Designing a minibinder for a DUF2846 domain-containing protein

The target, a DUF2846 domain-containing protein from Pseudomonadota: MRPRRHLGGLLILACLFLAGCSSTPELAEPEGEQPSLVFGHIDMSDAPTDLGWVSMKRMRPLTETPYYSFWVVDGTFFVSNTPPGTYKFVNFGGHSGWKNMNATYSFPDQGKGELDREIHKQGLYYVGSWKYKKIKTGIFQADKFDLVRVSAPTERELLERILPYAKHDLWKKAIERRTRELKK

The starting binder, 65 residues long: MFKIKKLEITDPKKYQEVIEKYPNNFAEAFHEFAMANGGKASLKKFAEYLKEKFKGAQTLEVEEE

The site is mostly β-strand, with the target's aromatic W53, Y67, Y68 and W71 alongside its polar K57, S69, N102 and T104. The binder meets it with a helix, nearby loops and both ends of its chain. All structures and binding changes here come from computation, with nothing measured. Each round makes swaps in the parent, the best design so far.

1. Q: What happens with N25K and E65F together? The binder's loop residue N25 hydrogen-bonds to the target's T104, while its final residue, E65, grazes the target's S106. A: Predicted affinity falls, and the parent stays. The variant cannot be placed reliably on the target. Lysine may be too long to reproduce the asparagine's bond, but either swap could be responsible.

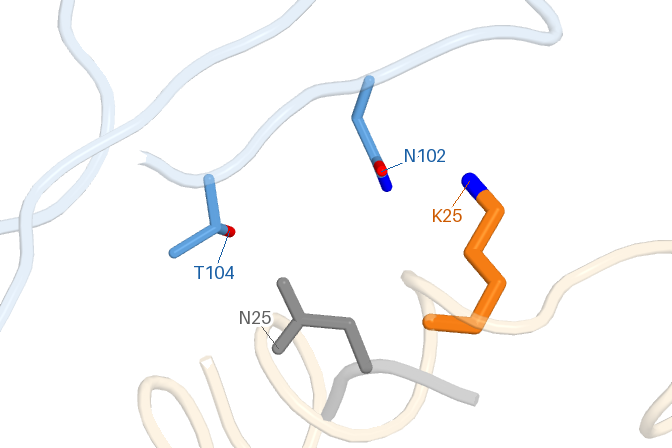
N25K overlaid on the parent's pose near target N102 and T104, with the old side chain gray, the new one orange and target residues blue. These views use one predicted model apiece and draw its polar contacts as dashes; a bond that most other predictions lack is treated as absent in the text.

2. Q: How does E28Q fare? In the binder's second helix, E28 rests against the target's W53 and H95 and hydrogen-bonds to H95 and N102. A: It is predicted to be harmful and is dropped. No dependable pose emerges. Glutamine keeps the shape but removes the charge, which may matter in this parent.

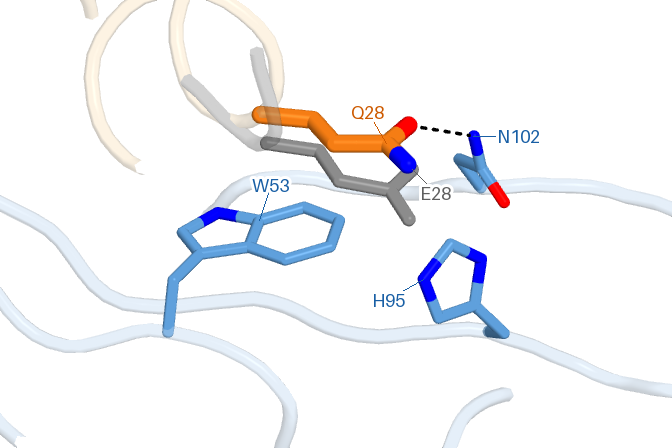
E28Q with target W53, H95 and N102.

3. Q: What about A41R? The binder's A41 sits in a loop, its backbone hydrogen-bonded to that of the target's Y67. A: The result is a large predicted loss, so alanine stays. The binding mode becomes uncertain. A long, charged side chain may be hard to accommodate where the backbones come so close.

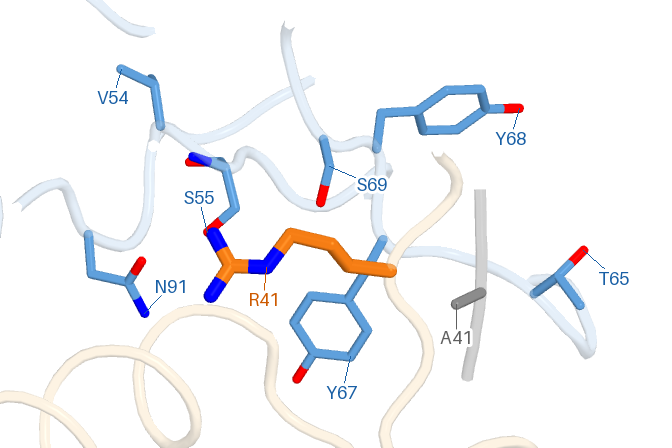
A41R overlaid on the parent's pose, with target residues including T65, Y67, Y68 and S69.

4. Q: And A41V, at the same backbone contact with the target's Y67? A: This variant is expected to be a much weaker binder and is set aside. Its placement is also unclear. Valine is uncharged, which suggests that added bulk is a problem even without a charge.

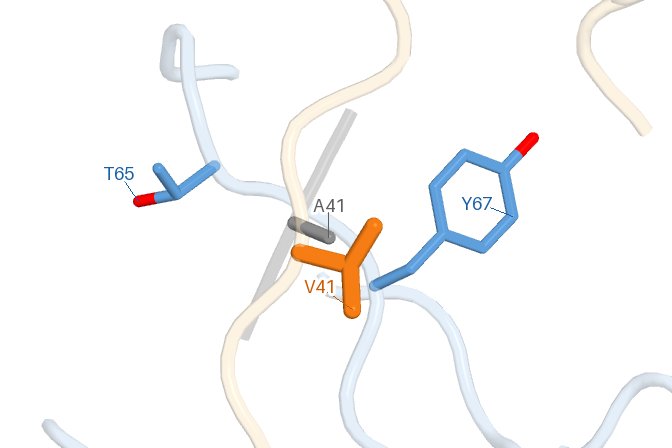
A41V with target T65 and Y67.

5. Q: What does K40F do? The binder's loop residue K40 lies against the target's Y68. A: Predicted affinity drops, leaving the parent unchanged. There is no trustworthy pose to inspect. Aromatic rings can stack, but lysine's flexible chain may suit this spot better.

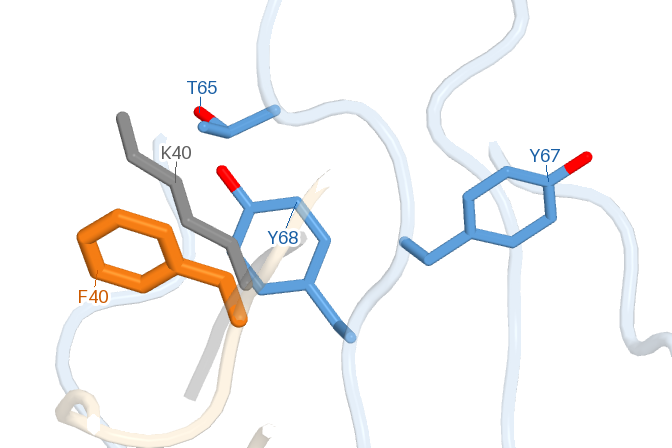
K40F with target T65, Y67 and Y68.

6. Q: How about G39Q? The binder's G39, in the same loop, makes a backbone-to-backbone hydrogen bond with the target's S69. A: Predicted affinity rises sharply, and this becomes the parent. Q39 keeps that bond, adds hydrogen bonding to the target's S69 backbone and W71, and nestles against W71 and V79. The binder's E28 stops packing against the target's H95. Glutamine probably fills space that glycine left empty, with an amide to satisfy nearby polar groups.

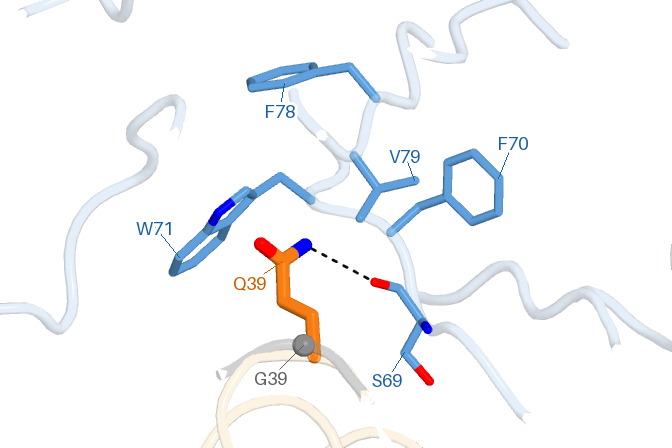
G39Q with target S69, F70, W71, F78 and V79.

7. Q: What does A41K do in the new parent, where A41 still pairs with the backbone of the target's Y67? A: It is predicted to be very harmful and is discarded. No convincing complex forms in the model. As with arginine and valine, extra size is the likely difficulty.

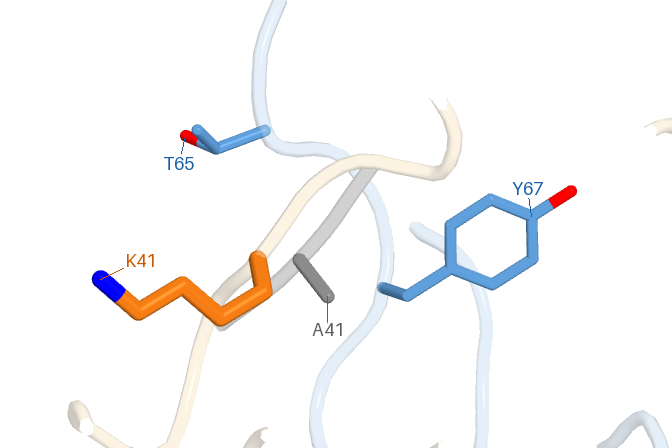
A41K with target T65 and Y67.

8. Q: What comes of M35H with E65L? The binder's helical M35 lies across the target's S69, F70 and W71, while its E65 has no lasting contact. A: The pair brings a predicted loss and is not kept. The binder shifts, its H35 touches the target's S69 and W71 but not F70, and its H31 gains a hydrogen bond to S69. L65 makes no lasting contact either. Histidine may cover this patch less well than flexible, greasy methionine, though the swaps are not tested separately.

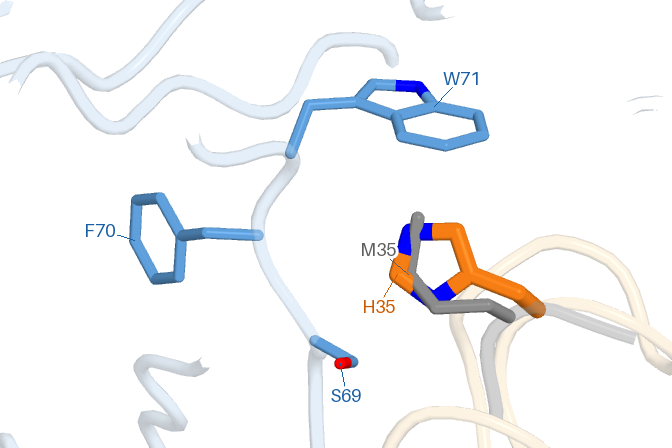
M35H with target S69, F70 and W71.

9. Q: What if I9V is combined with E28Q? The binder's I9, in its first strand, makes no consistent target contact, and E28 still rests on the target's W53 and hydrogen-bonds to H95 and N102. A: A large predicted gain makes this the parent, with both swaps carried forward. Q28 keeps the W53 and N102 contacts but loses the H95 bond, V9 stays out of the interface, and the binder's N25 stops packing against the target's T104. These contacts do not explain the gain. Since E28Q alone is predicted to hurt in round 2, the difference may involve V9, Q39 or both.

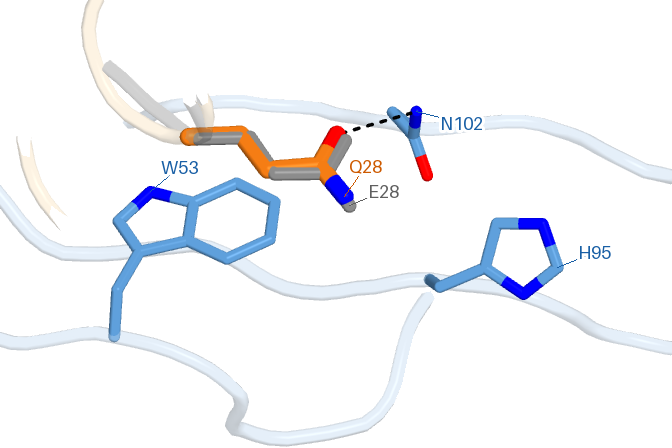
E28Q with target W53, H95 and N102.

10. Q: How do A34L and M35K fare together? On the binder's second helix, A34 brushes the target's S69, and M35 covers S69, F70 and W71. A: The variant is expected to be a far weaker binder, so the parent stands. Its pose is unresolved. Leucine may crowd the interface, or lysine may put a charge against an aromatic patch that suits methionine.

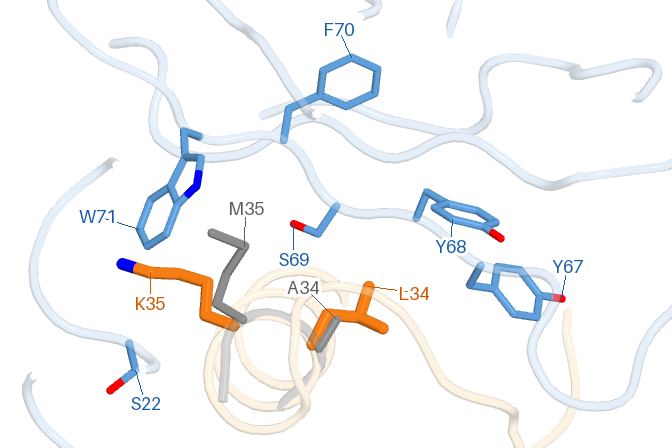
M35K and A34L, with target residues including S69, F70 and W71.

11. Q: What about N25D plus K40L? The binder's N25 leans on the target's N102 and hydrogen-bonds to T104, while K40 lies along Y68. A: Predicted affinity falls steeply, and neither swap is kept. The model settles on no clear arrangement. Aspartate lacks asparagine's side-chain hydrogen-bond donor and leucine lacks lysine's reach and charge, so either could contribute.

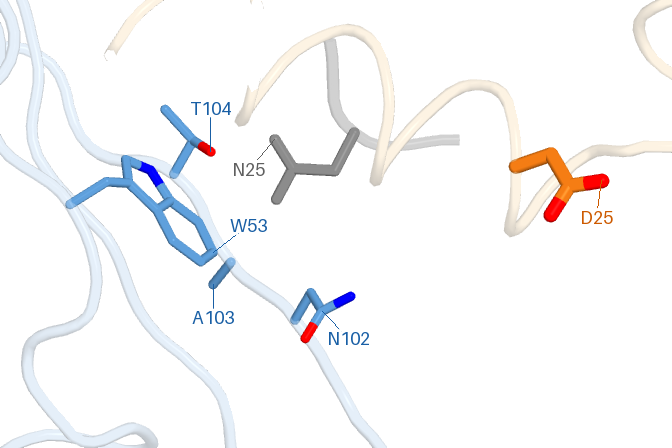
N25D overlaid on the parent's pose, with target W53, N102, A103 and T104.

12. Q: What does F2Y do? In the binder's first strand, F2 sits against the target's Y67 and V90. A: The added hydroxyl is predicted to be very harmful, and phenylalanine stays. Y2 hydrogen-bonds to the target's S55 and N91 and touches Y67 and N91, but leaves V90. The binder's A27 picks up contact with the target's W53. The new bonds probably fail to repay the cost of burying a polar group and giving up hydrophobic contact.

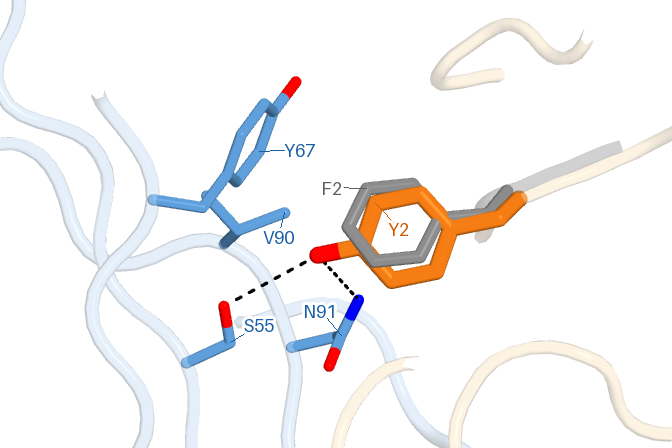
F2Y with target S55, Y67, V90 and N91.

13. Q: And F2M with F30Y? The binder's F2 touches the target's Y67 and V90, and its helical F30 also meets Y67. A: This is a large predicted loss, and the parent holds. Y30 still meets Y67, but M2 has no stable contact and the binder moves. Its N24 engages the target's N91, T104 and S106, while its M1 and N25 let go of T104 and its S42 leaves T65. Losing the ring at position 2 is a plausible cause, although F30Y may share the blame.

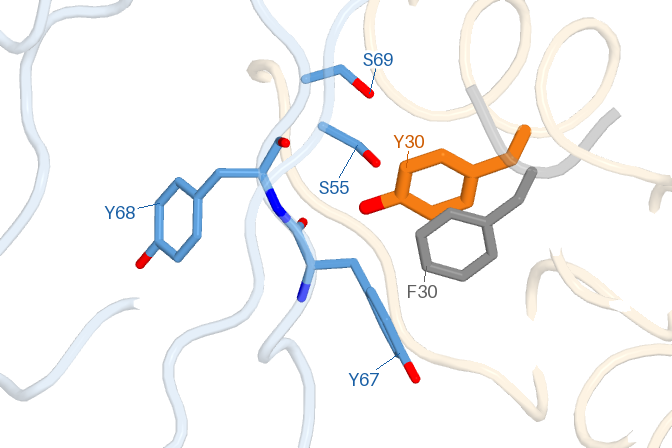
F30Y with target S55, Y67, Y68 and S69.

14. Q: What happens with A41M and E64W? The binder's A41 pairs with the backbone of the target's Y67. The binder's E64, in its second strand, forms a salt bridge with the target's K57, hydrogen-bonds to Y67 and touches V90. A: Predicted affinity plunges, and both swaps are dropped. M41 keeps the backbone bond, so a longer side chain need not break it. W64 makes no lasting contact, and the binder's M1 and F2 lose their hold, though its A27 gains the target's W53. The missing glutamate may explain much of this, but the pairing leaves that open.

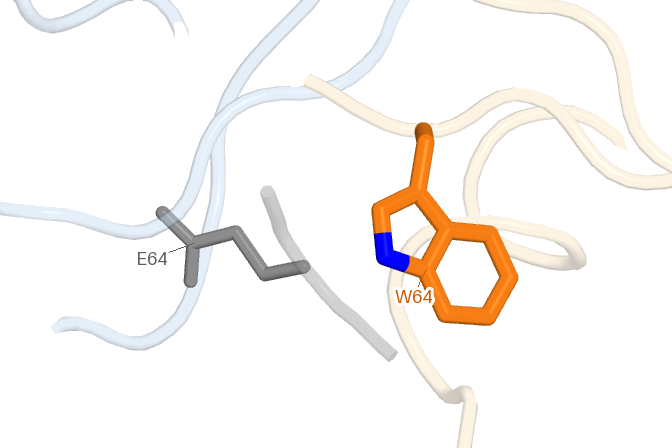
E64W, with the parent binder overlaid on the new pose and no target residue near enough to draw.

15. Q: What does E64A do alone, at the binder glutamate that contacts the target's K57, Y67 and V90? A: It is expected to give a much weaker binder and is not adopted. A64 only skims Y67, with the salt bridge and hydrogen bond gone. This single swap suggests that glutamate's charge and reach are important here.

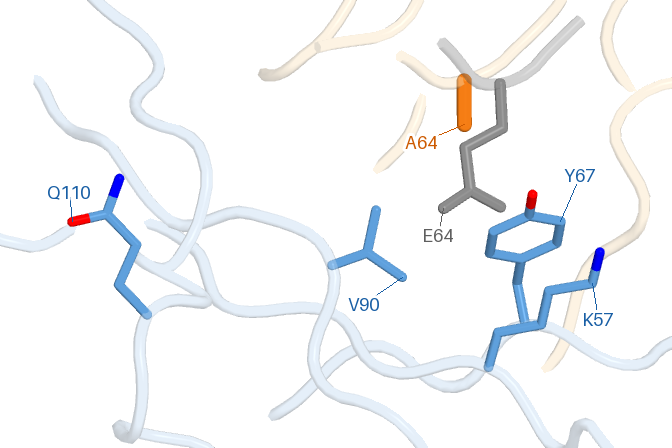
E64A with target K57, Y67, V90 and Q110.

16. Q: How does N25I fare? The binder's N25 rests on the target's N102 and hydrogen-bonds to T104. A: The swap brings a large predicted loss, so asparagine stays. No reliable pose is found. Isoleucine's side chain cannot hydrogen-bond, and the poor results with lysine and aspartate, though both come with other swaps, also fit a preference for a small neutral amide.

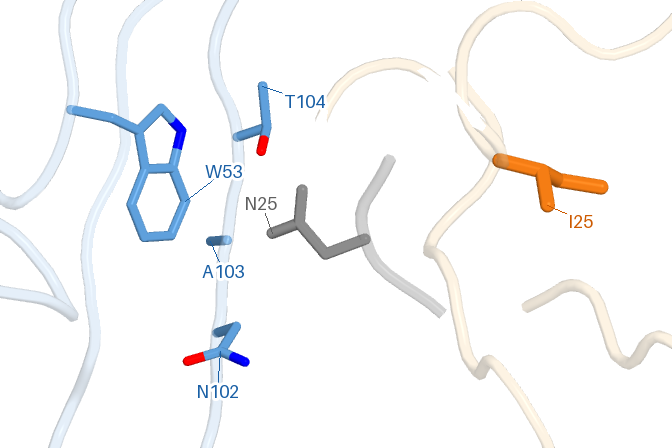
N25I overlaid on the parent's pose, with target W53, N102, A103 and T104.

The best design is the parent from round 9, carrying I9V, E28Q and G39Q. It has a confidently modelled interface and is predicted to bind far more strongly than the start.

Its sequence: MFKIKKLEVTDPKKYQEVIEKYPNNFAQAFHEFAMANGQKASLKKFAEYLKEKFKGAQTLEVEEE

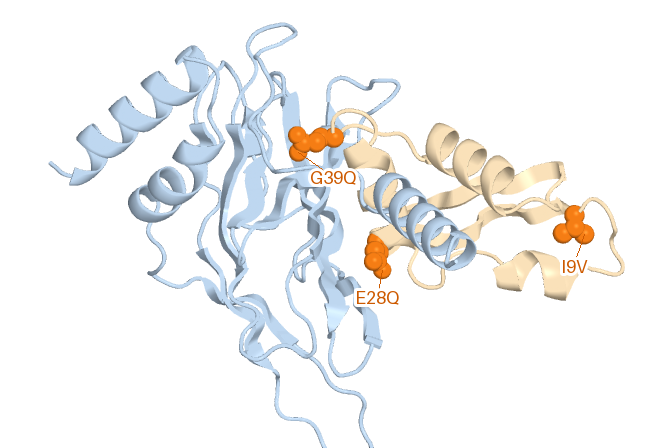
The final complex, with the target pale blue, the binder pale orange and side chains that differ from the start shown as orange spheres.

So what does this target want? The predictions favor a binder loop that pairs with the backbone of the target's Y67 and S69, with a small alanine at binder position 41 and a glutamine at 39 reaching the target's W71 and V79. They favor hydrophobic cover from the binder's F2 and F30 on the target's Y67, and from its M35 on F70 and W71. Its K40 is best left along the target's Y68.

Among polar contacts, the predictions favor binder E64 opposite the target's K57 and binder N25 beside the target's T104. Binder Q28 serves at the target's W53 and N102, but is favored only in the company of V9 and Q39. They argue against bulk at binder position 41, a hydroxyl at 2, a greasy side chain at 25 and removal of the glutamate at 64. With less certainty, since those swaps come in pairs, they also disfavor polar replacements for M35.